Biochemist: What is the target, and where does the binder sit?

Structural biologist: It is YraA, a putative cysteine protease from Pseudomonadota. A nanobody is modelled against a site of helices, strands and loops that mixes tryptophans and aliphatic side chains with polar and charged ones. Every structure and change in binding here is a prediction, with no measurement behind it.

Biochemist: The target sequence is: MPSIDNAKIVIVATDGFEQSELTTPQKQLAEAGATVHVASPDGSNIKGWDKDHWGDETKADLKIEDIDVATYDAMVLPGGQINPDVLRADADVVQKIKDFAATGKTLAAICHAPWLLIEADLVRGKRLTSYNSIRTDLKNAGAEVVDEEVAQDGNLITSRNPGDLDAFCKTIVEAVSASRDKAAA

The starting nanobody is: EVQVVESGGGLVQPGGSLRLSCAASGFAAGAFITYIGWYRQAPGNQHERVAIIFRFGKAYYPDSVKGRFTISRDNAKNTGYLQMNSLKSEDTAVYYCATLIYEKGKPAREYWGQGTQVTVSS

In silico complex, binder last:
């Protein structure tokens, strides 16, 4: 995998994130060289969801409102049935996602997290994937929905479930690396 | 104030059925229930979750009740249901409904009912 030394990546989540969909990107993106921050609504630590029960607490580094979108190379949205369902109802969170998307930098979402992309009006005409049960939502919002391990359309990267996490993270690293090479040229 | 109220408990013979209801009320406009869970506690035991259902219908059950219990919800009524079939004496417990409720501007918070007794005895 290419190196992304000195890249900054923000993971945006609240309580009820699918445990591995936060912790795997946190680990793998850091191993690839990035500084990885977790942003939560009020900056408090957040608790994951692990299959059928509450999982582990994860330290938050900052409030979502305090994200300076200009300083991050990627934003990663983990899923879970609770986390994105709660976040999509918070207009300030949705606006921060829109602000980040406007930078044109890598925006990655997995599982149920594409609900957030719908709320931010980012899916119309885009080729993407998601957890299987929300694919009709995405289609009705105007997306070209596929069933693939990873779908990439410009700066948008999407995956389906925890089984896709290695490919999801690899694609994020490749996208961030390519973007930084382009800027250096 | 948010209130959660269970109903439908009672005495039933082994092999019988009961349907429990869980009604949640007192929300601000725009609030919603993220999940509804049913828990039970027999004397001398810890709480056991027997079903959980997420907002759009995904449900999970432990092996002890899988195939016998079915959780459902009616989002328009903010009400959850637990259909309990093929009841055994081991199902005797106080059954509690717990709901995780999102209200704008607040962390999501779990609210519990007072419980409803289910007794399976001949």
């Amino acid at each position: 995998m290419p190196s992304i030394d000195n890249a900054k990546i923000v993971i945006v989540a609240t309580d009820g994130f699918e445990q591995s969909e936060l912790t795997t990107p946190q680990k793998q993106l850091a191993e690839a060289g990035a500084t990885v921050h977790v942003a939560s609504p009020d900056g408090s630590n957040i608790k994951g969801w692990d299959k059928d029960h509450w999982g582990d607490e994860t330290k938050a580094d900052l409030k979502i409102e305090d994200i300076d979108v200009a300083t991050y190379d990627a934003m990663v949205l983990p899923g879970g049935q609770i986390n994105p369902d709660v976040l999509r109802a918070d207009a300030d969170v949705v606006q921060k996602i829109k602000d980040f998307a406007a930078t044109g930098k890598t925006l990655a979402a997995i599982c149920h997290a594409p609900w957030l992309l719908i709320e931010a009006d980012l899916v119309r005409g885009k080729r993407l994937t998601s957890y299987n049960s929300i694919r009709t939502d995405l289609k009705n919002a105007g997306a070209e929905v596929v069933d693939e391990e990873v779908a990439q359309d410009g700066n948008l990267i999407t995956s389906r479930n925890p089984g896709d996490l290695d490919a999801f993270c690899k694609t994020i690293v490749e996208a961030v690396s390519a973007s930084r090479d382009k800027a250096a040229a | 104030e948010v209130q959660v109220v269970e109903s439908g408990g009672g005495l039933v013979q082994p092999g019988g059925s009961l349907r429990l209801s869980c009604a949640a009320s007192g929300f601000a406009a725009g609030a919603f229930i993220t999940y509804i869970g049913w828990y039970r506690q027999a004397p001398g035991n810890q709480h056991e979750r027997v079903a959980i259902i997420f907002r759009f219908g995904k449900a999970y059950y432990p092996d002890s009740v899988k195939g016998r219990f079915t959780i459902s919800r009616d989002n328009a009524k903010n009400t959850g249901y637990l259909q309990m079939n093929s009841l055994k004496s081991e199902d005797t417990a106080v059954y509690y409904c717990a709901t995780l409720i999102y209200e704008k501007g607040k962390p999501a918070r779990e609210y519990w009912g007072q419980g409803t007794q289910v007794t399976v005895s001949s």

Numbering runs sequentially along each chain, without an antibody scheme. What does F to L at position 54 of the binder do?

Structural biologist: F54, in CDR2, rests against the target's W49, Q81 and I82. The mutant scores far below the start. It cannot be placed reliably on the target, which suggests that leucine is a poor substitute for the broad, flat ring.

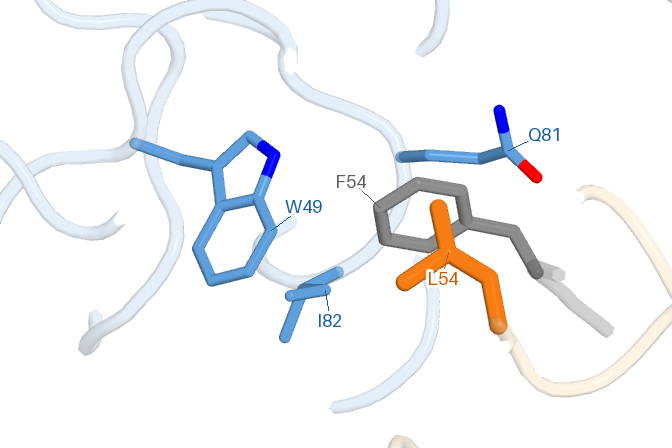
F to L at position 54, with the old side chain gray, the new one orange, and target residues W49, Q81 and I82 blue. Each close-up shows one of several predicted models, with close polar atoms joined by dashes; the description keeps to bonds found in a majority of the models.

Biochemist: And K to E at position 58?

Structural biologist: K58, also in CDR2, lies against the target's Q81. The modelled interface improves greatly, making this the running best. Glutamate keeps that contact and adds a hydrogen bond to the target's S133, probably because its carboxylate is a good acceptor for the serine.

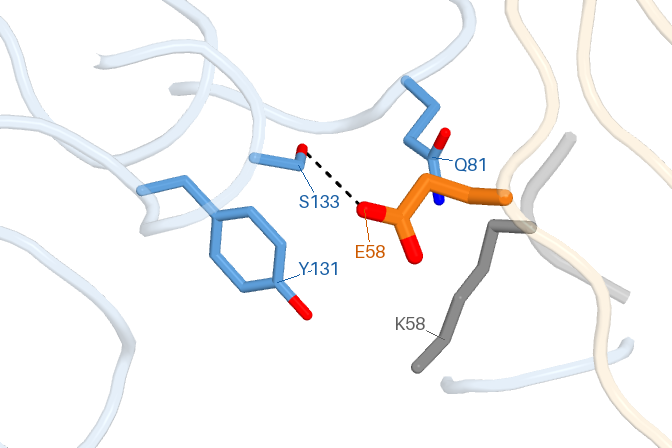
K to E at position 58, with target residues Q81, Y131 and S133.

Biochemist: What about R to A at position 55?

Structural biologist: This CDR2 arginine forms a salt bridge with the target's D85, while sitting near its positively charged R88. The mutation is predicted to be very harmful. No dependable pose emerges, but losing the bridge presumably outweighs any relief from repulsion.

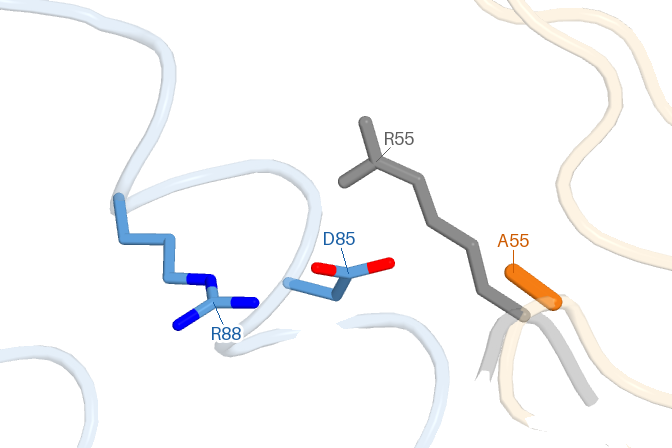
R to A at position 55, with target residues D85 and R88.

Biochemist: In CDR1, how does F to Q at position 32 fare?

Structural biologist: F32 leans on A89 in a target helix. The mutant is far inferior by the score. Glutamine only grazes the target's D85 and A89, so a useful hydrophobic contact seems to be lost.

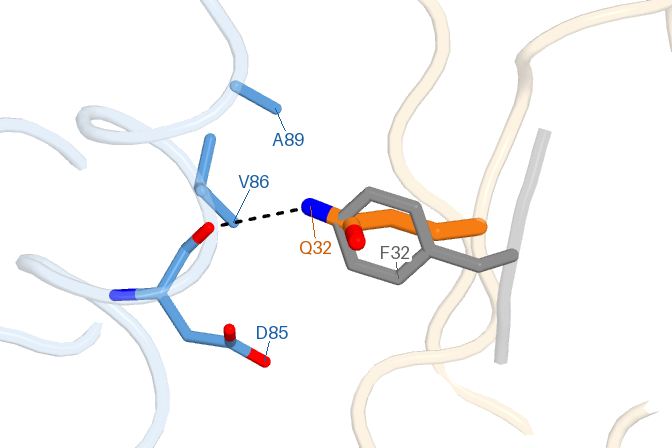
F to Q at position 32, with target residues D85, V86 and A89.

Biochemist: What of F to S at position 54?

Structural biologist: This replaces the ring lying on the target's W49, Q81 and I82. The modelled interface deteriorates sharply, and the binder's placement becomes uncertain. Neither a small polar residue nor leucine substitutes, so this patch apparently favors an aromatic face.

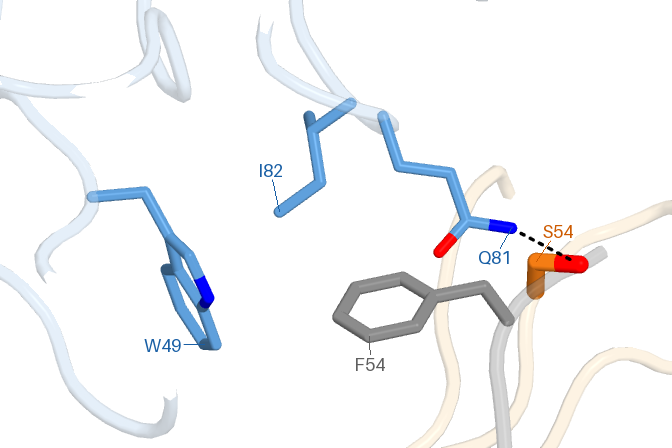
F to S at position 54, with target residues W49, Q81 and I82.

Biochemist: And A to S at position 28?

Structural biologist: A28, in CDR1, makes no lasting contact with the target. The mutation is predicted to be harmless, without benefit, and is not kept. Serine finds no steady partner either, which probably explains the indifference.

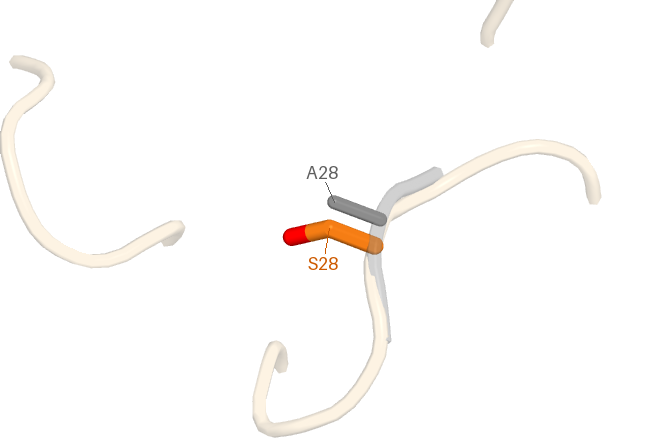
A to S at position 28, with no target residue near enough to draw.

Biochemist: What happens with F to K at position 56?

Structural biologist: F56, in CDR2, touches the target's W115. The mutant scores about level with the running best, which stays. Lysine still reaches W115, though its charge comes near the target's R88. The ring appears dispensable here.

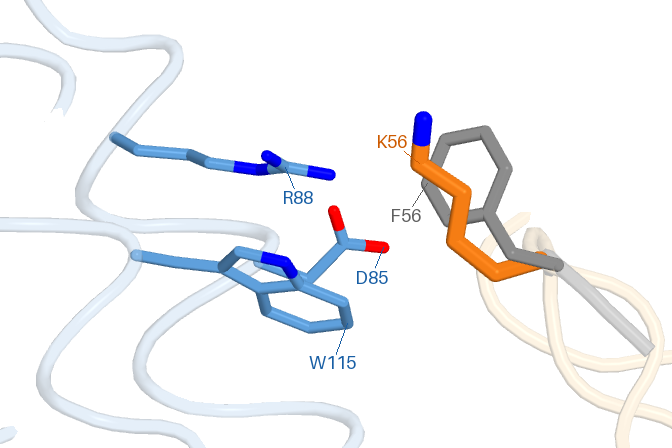
F to K at position 56, with target residues D85, R88 and W115.

Biochemist: How about F to Y at position 32?

Structural biologist: The phenylalanine sits on the target's A89. Tyrosine scores far below it. The new residue hydrogen-bonds to the backbone of the target's D85 but gives up the packing on A89. As with glutamine, a polar group seems a poor trade for that nonpolar fit.

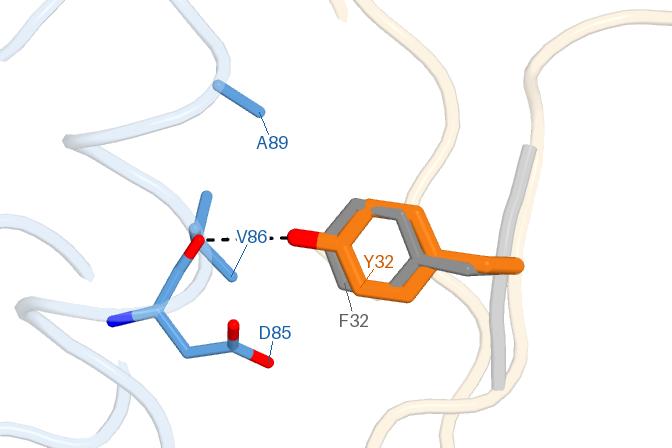
F to Y at position 32, with target residues D85, V86 and A89.

Biochemist: And Y to N at position 60?

Structural biologist: In the running best, this CDR2 tyrosine hydrogen-bonds to the target's Q81. The score hardly moves, and tyrosine stays. Asparagine merely brushes the target's K51 and D52, so that hydrogen bond probably contributes little.

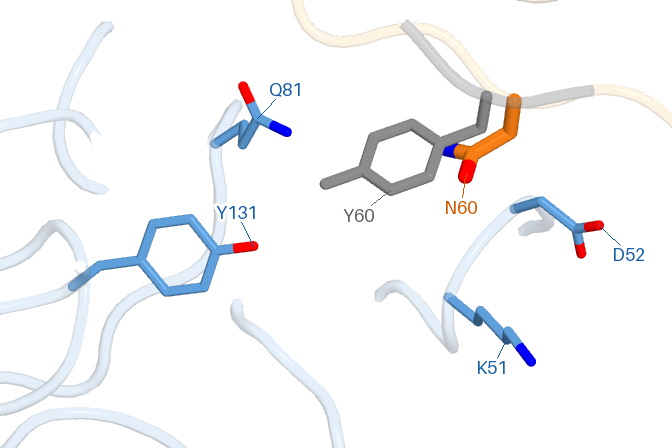
Y to N at position 60, with target residues K51, D52, Q81 and Y131.

Biochemist: What does R to M at position 55 do?

Structural biologist: It removes the arginine paired with the target's D85. The mutant is far inferior by the score and has no trustworthy pose. Methionine offers length without charge and fares badly, like alanine, which points to the salt bridge as the important feature.

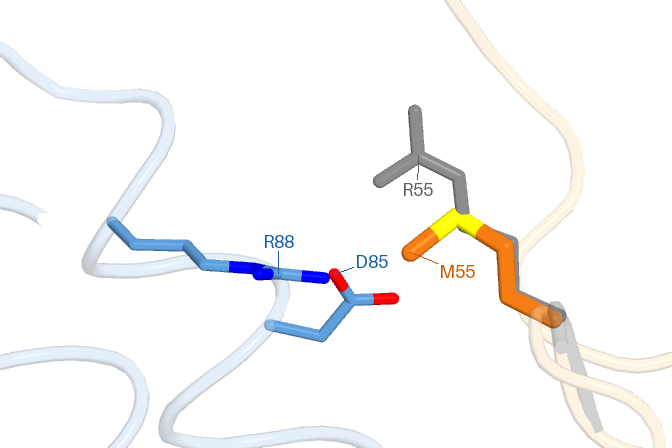
R to M at position 55, laid onto the earlier design's pose, with target residues D85 and R88.

Biochemist: And F to A at position 56?

Structural biologist: The phenylalanine meets the target's W115. This mutation is predicted to be helpful and joins E58 in the running best. Alanine still contacts W115, and the binder's neighboring R55 now packs against the target's D85. A small residue may give that arginine room to settle, which neither phenylalanine nor lysine would offer.

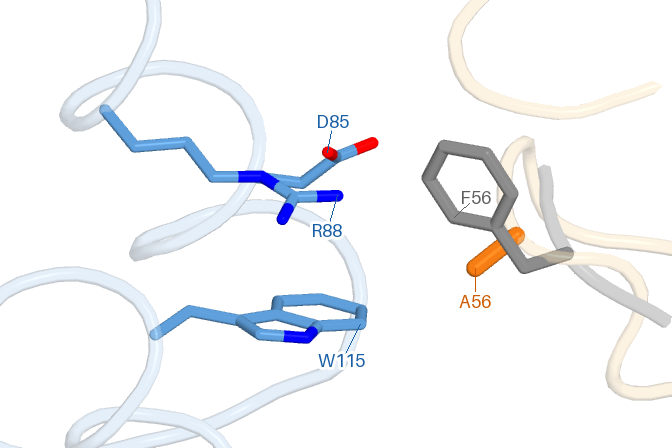
F to A at position 56, with target residues D85, R88 and W115.

Biochemist: What about Y to M at position 60?

Structural biologist: Y60 still has its hydrogen bond to the target's Q81. The mutant is comparable by the score and is not carried forward. Methionine lies against the target's D52, while the binder's E58 loses its packing on the target's S133. These changes may cancel, or the position may simply be tolerant, as asparagine suggests.

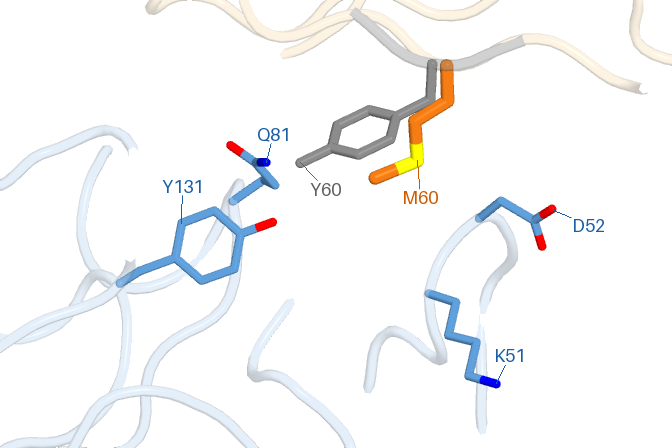
Y to M at position 60, with target residues K51, D52, Q81 and Y131.

Biochemist: In CDR3, how does A to L at position 108 fare?

Structural biologist: A108 has no consistent contact with the target. The modelled interface improves, and this mutant becomes the running best. Leucine reaches D15 in a target loop, so the gain likely comes from added packing across a gap that alanine cannot span.

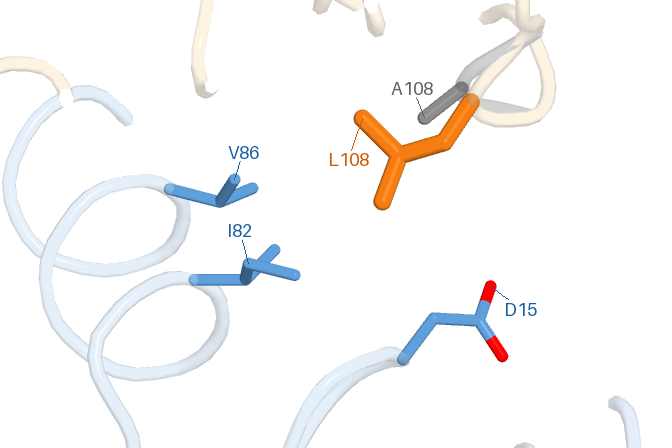
A to L at position 108, with target residues D15, I82 and V86.

Biochemist: And L to I at position 100?

Structural biologist: L100, in CDR3, nestles against the target's W54 and I82. The mutant scores below the running best. Isoleucine keeps W54 but trades I82 for the target's W49. The binder's Y35 also loses I82, and its I52 loses W49, while its framework R49 swaps a backbone hydrogen bond with the target's D52 for a salt bridge. Branching nearer the backbone may disturb the surrounding hydrophobic cluster.

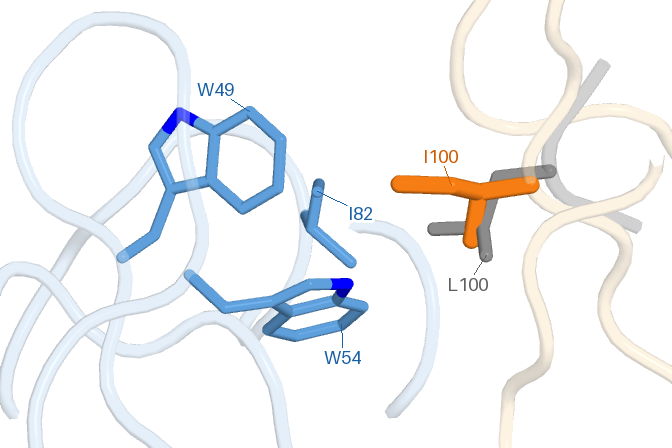
L to I at position 100, with target residues W49, W54 and I82.

Biochemist: What of L to F at position 108?

Structural biologist: L108 rests on the target's D15. The two designs score about the same, so leucine stays. Phenylalanine touches the target's D15, I82 and V86, and the binder's F32, R55 and K104 gain contacts, but its L100 loses I82. The ring may partly displace existing packing, leaving no net gain.

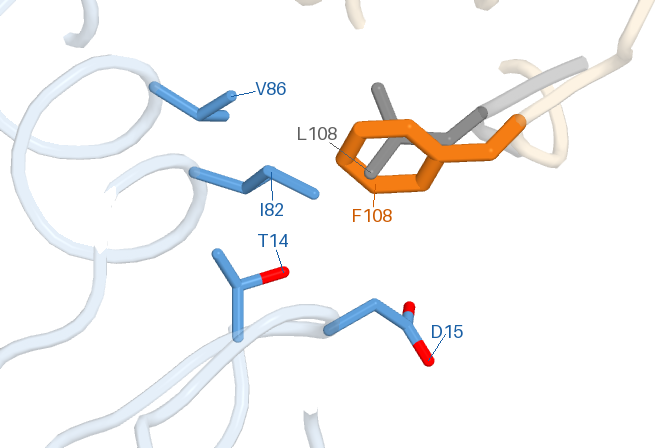
L to F at position 108, with target residues T14, D15, I82 and V86.

Biochemist: Which design is best overall?

Structural biologist: The one combining K to E at position 58, F to A at position 56 and A to L at position 108. It scores far above the start, and its interface is confidently predicted.

Its sequence is: EVQVVESGGGLVQPGGSLRLSCAASGFAAGAFITYIGWYRQAPGNQHERVAIIFRAGEAYYPDSVKGRFTISRDNAKNTGYLQMNSLKSEDTAVYYCATLIYEKGKPLREYWGQGTQVTVSS

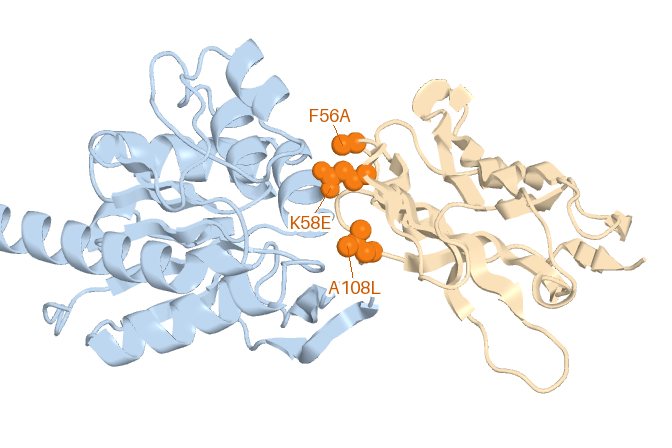
The final complex, with the target pale blue, the binder pale orange, and side chains that differ from the start as orange spheres.

Biochemist: So what does this target want from a binder?

Structural biologist: The predictions favor a hydrophobic core, with phenylalanine at 54 against the target's W49, Q81 and I82, leucine at 100 against its W54 and I82, and phenylalanine at 32 on its A89. Around that, they favor arginine at 55 for the target's D85, and glutamate at 58, which in the final model hydrogen-bonds to the target's Q81, H112 and S133. Position 56 does best small, and 108 with the reach of leucine or phenylalanine, while 28 and 60 tolerate the mutations tried.

They argue against removing the ring at 54, neutralizing 55, adding polarity at 32 or moving the branch at 100. Even a conservative mutation can cost predicted binding, and extra contacts do not guarantee a gain.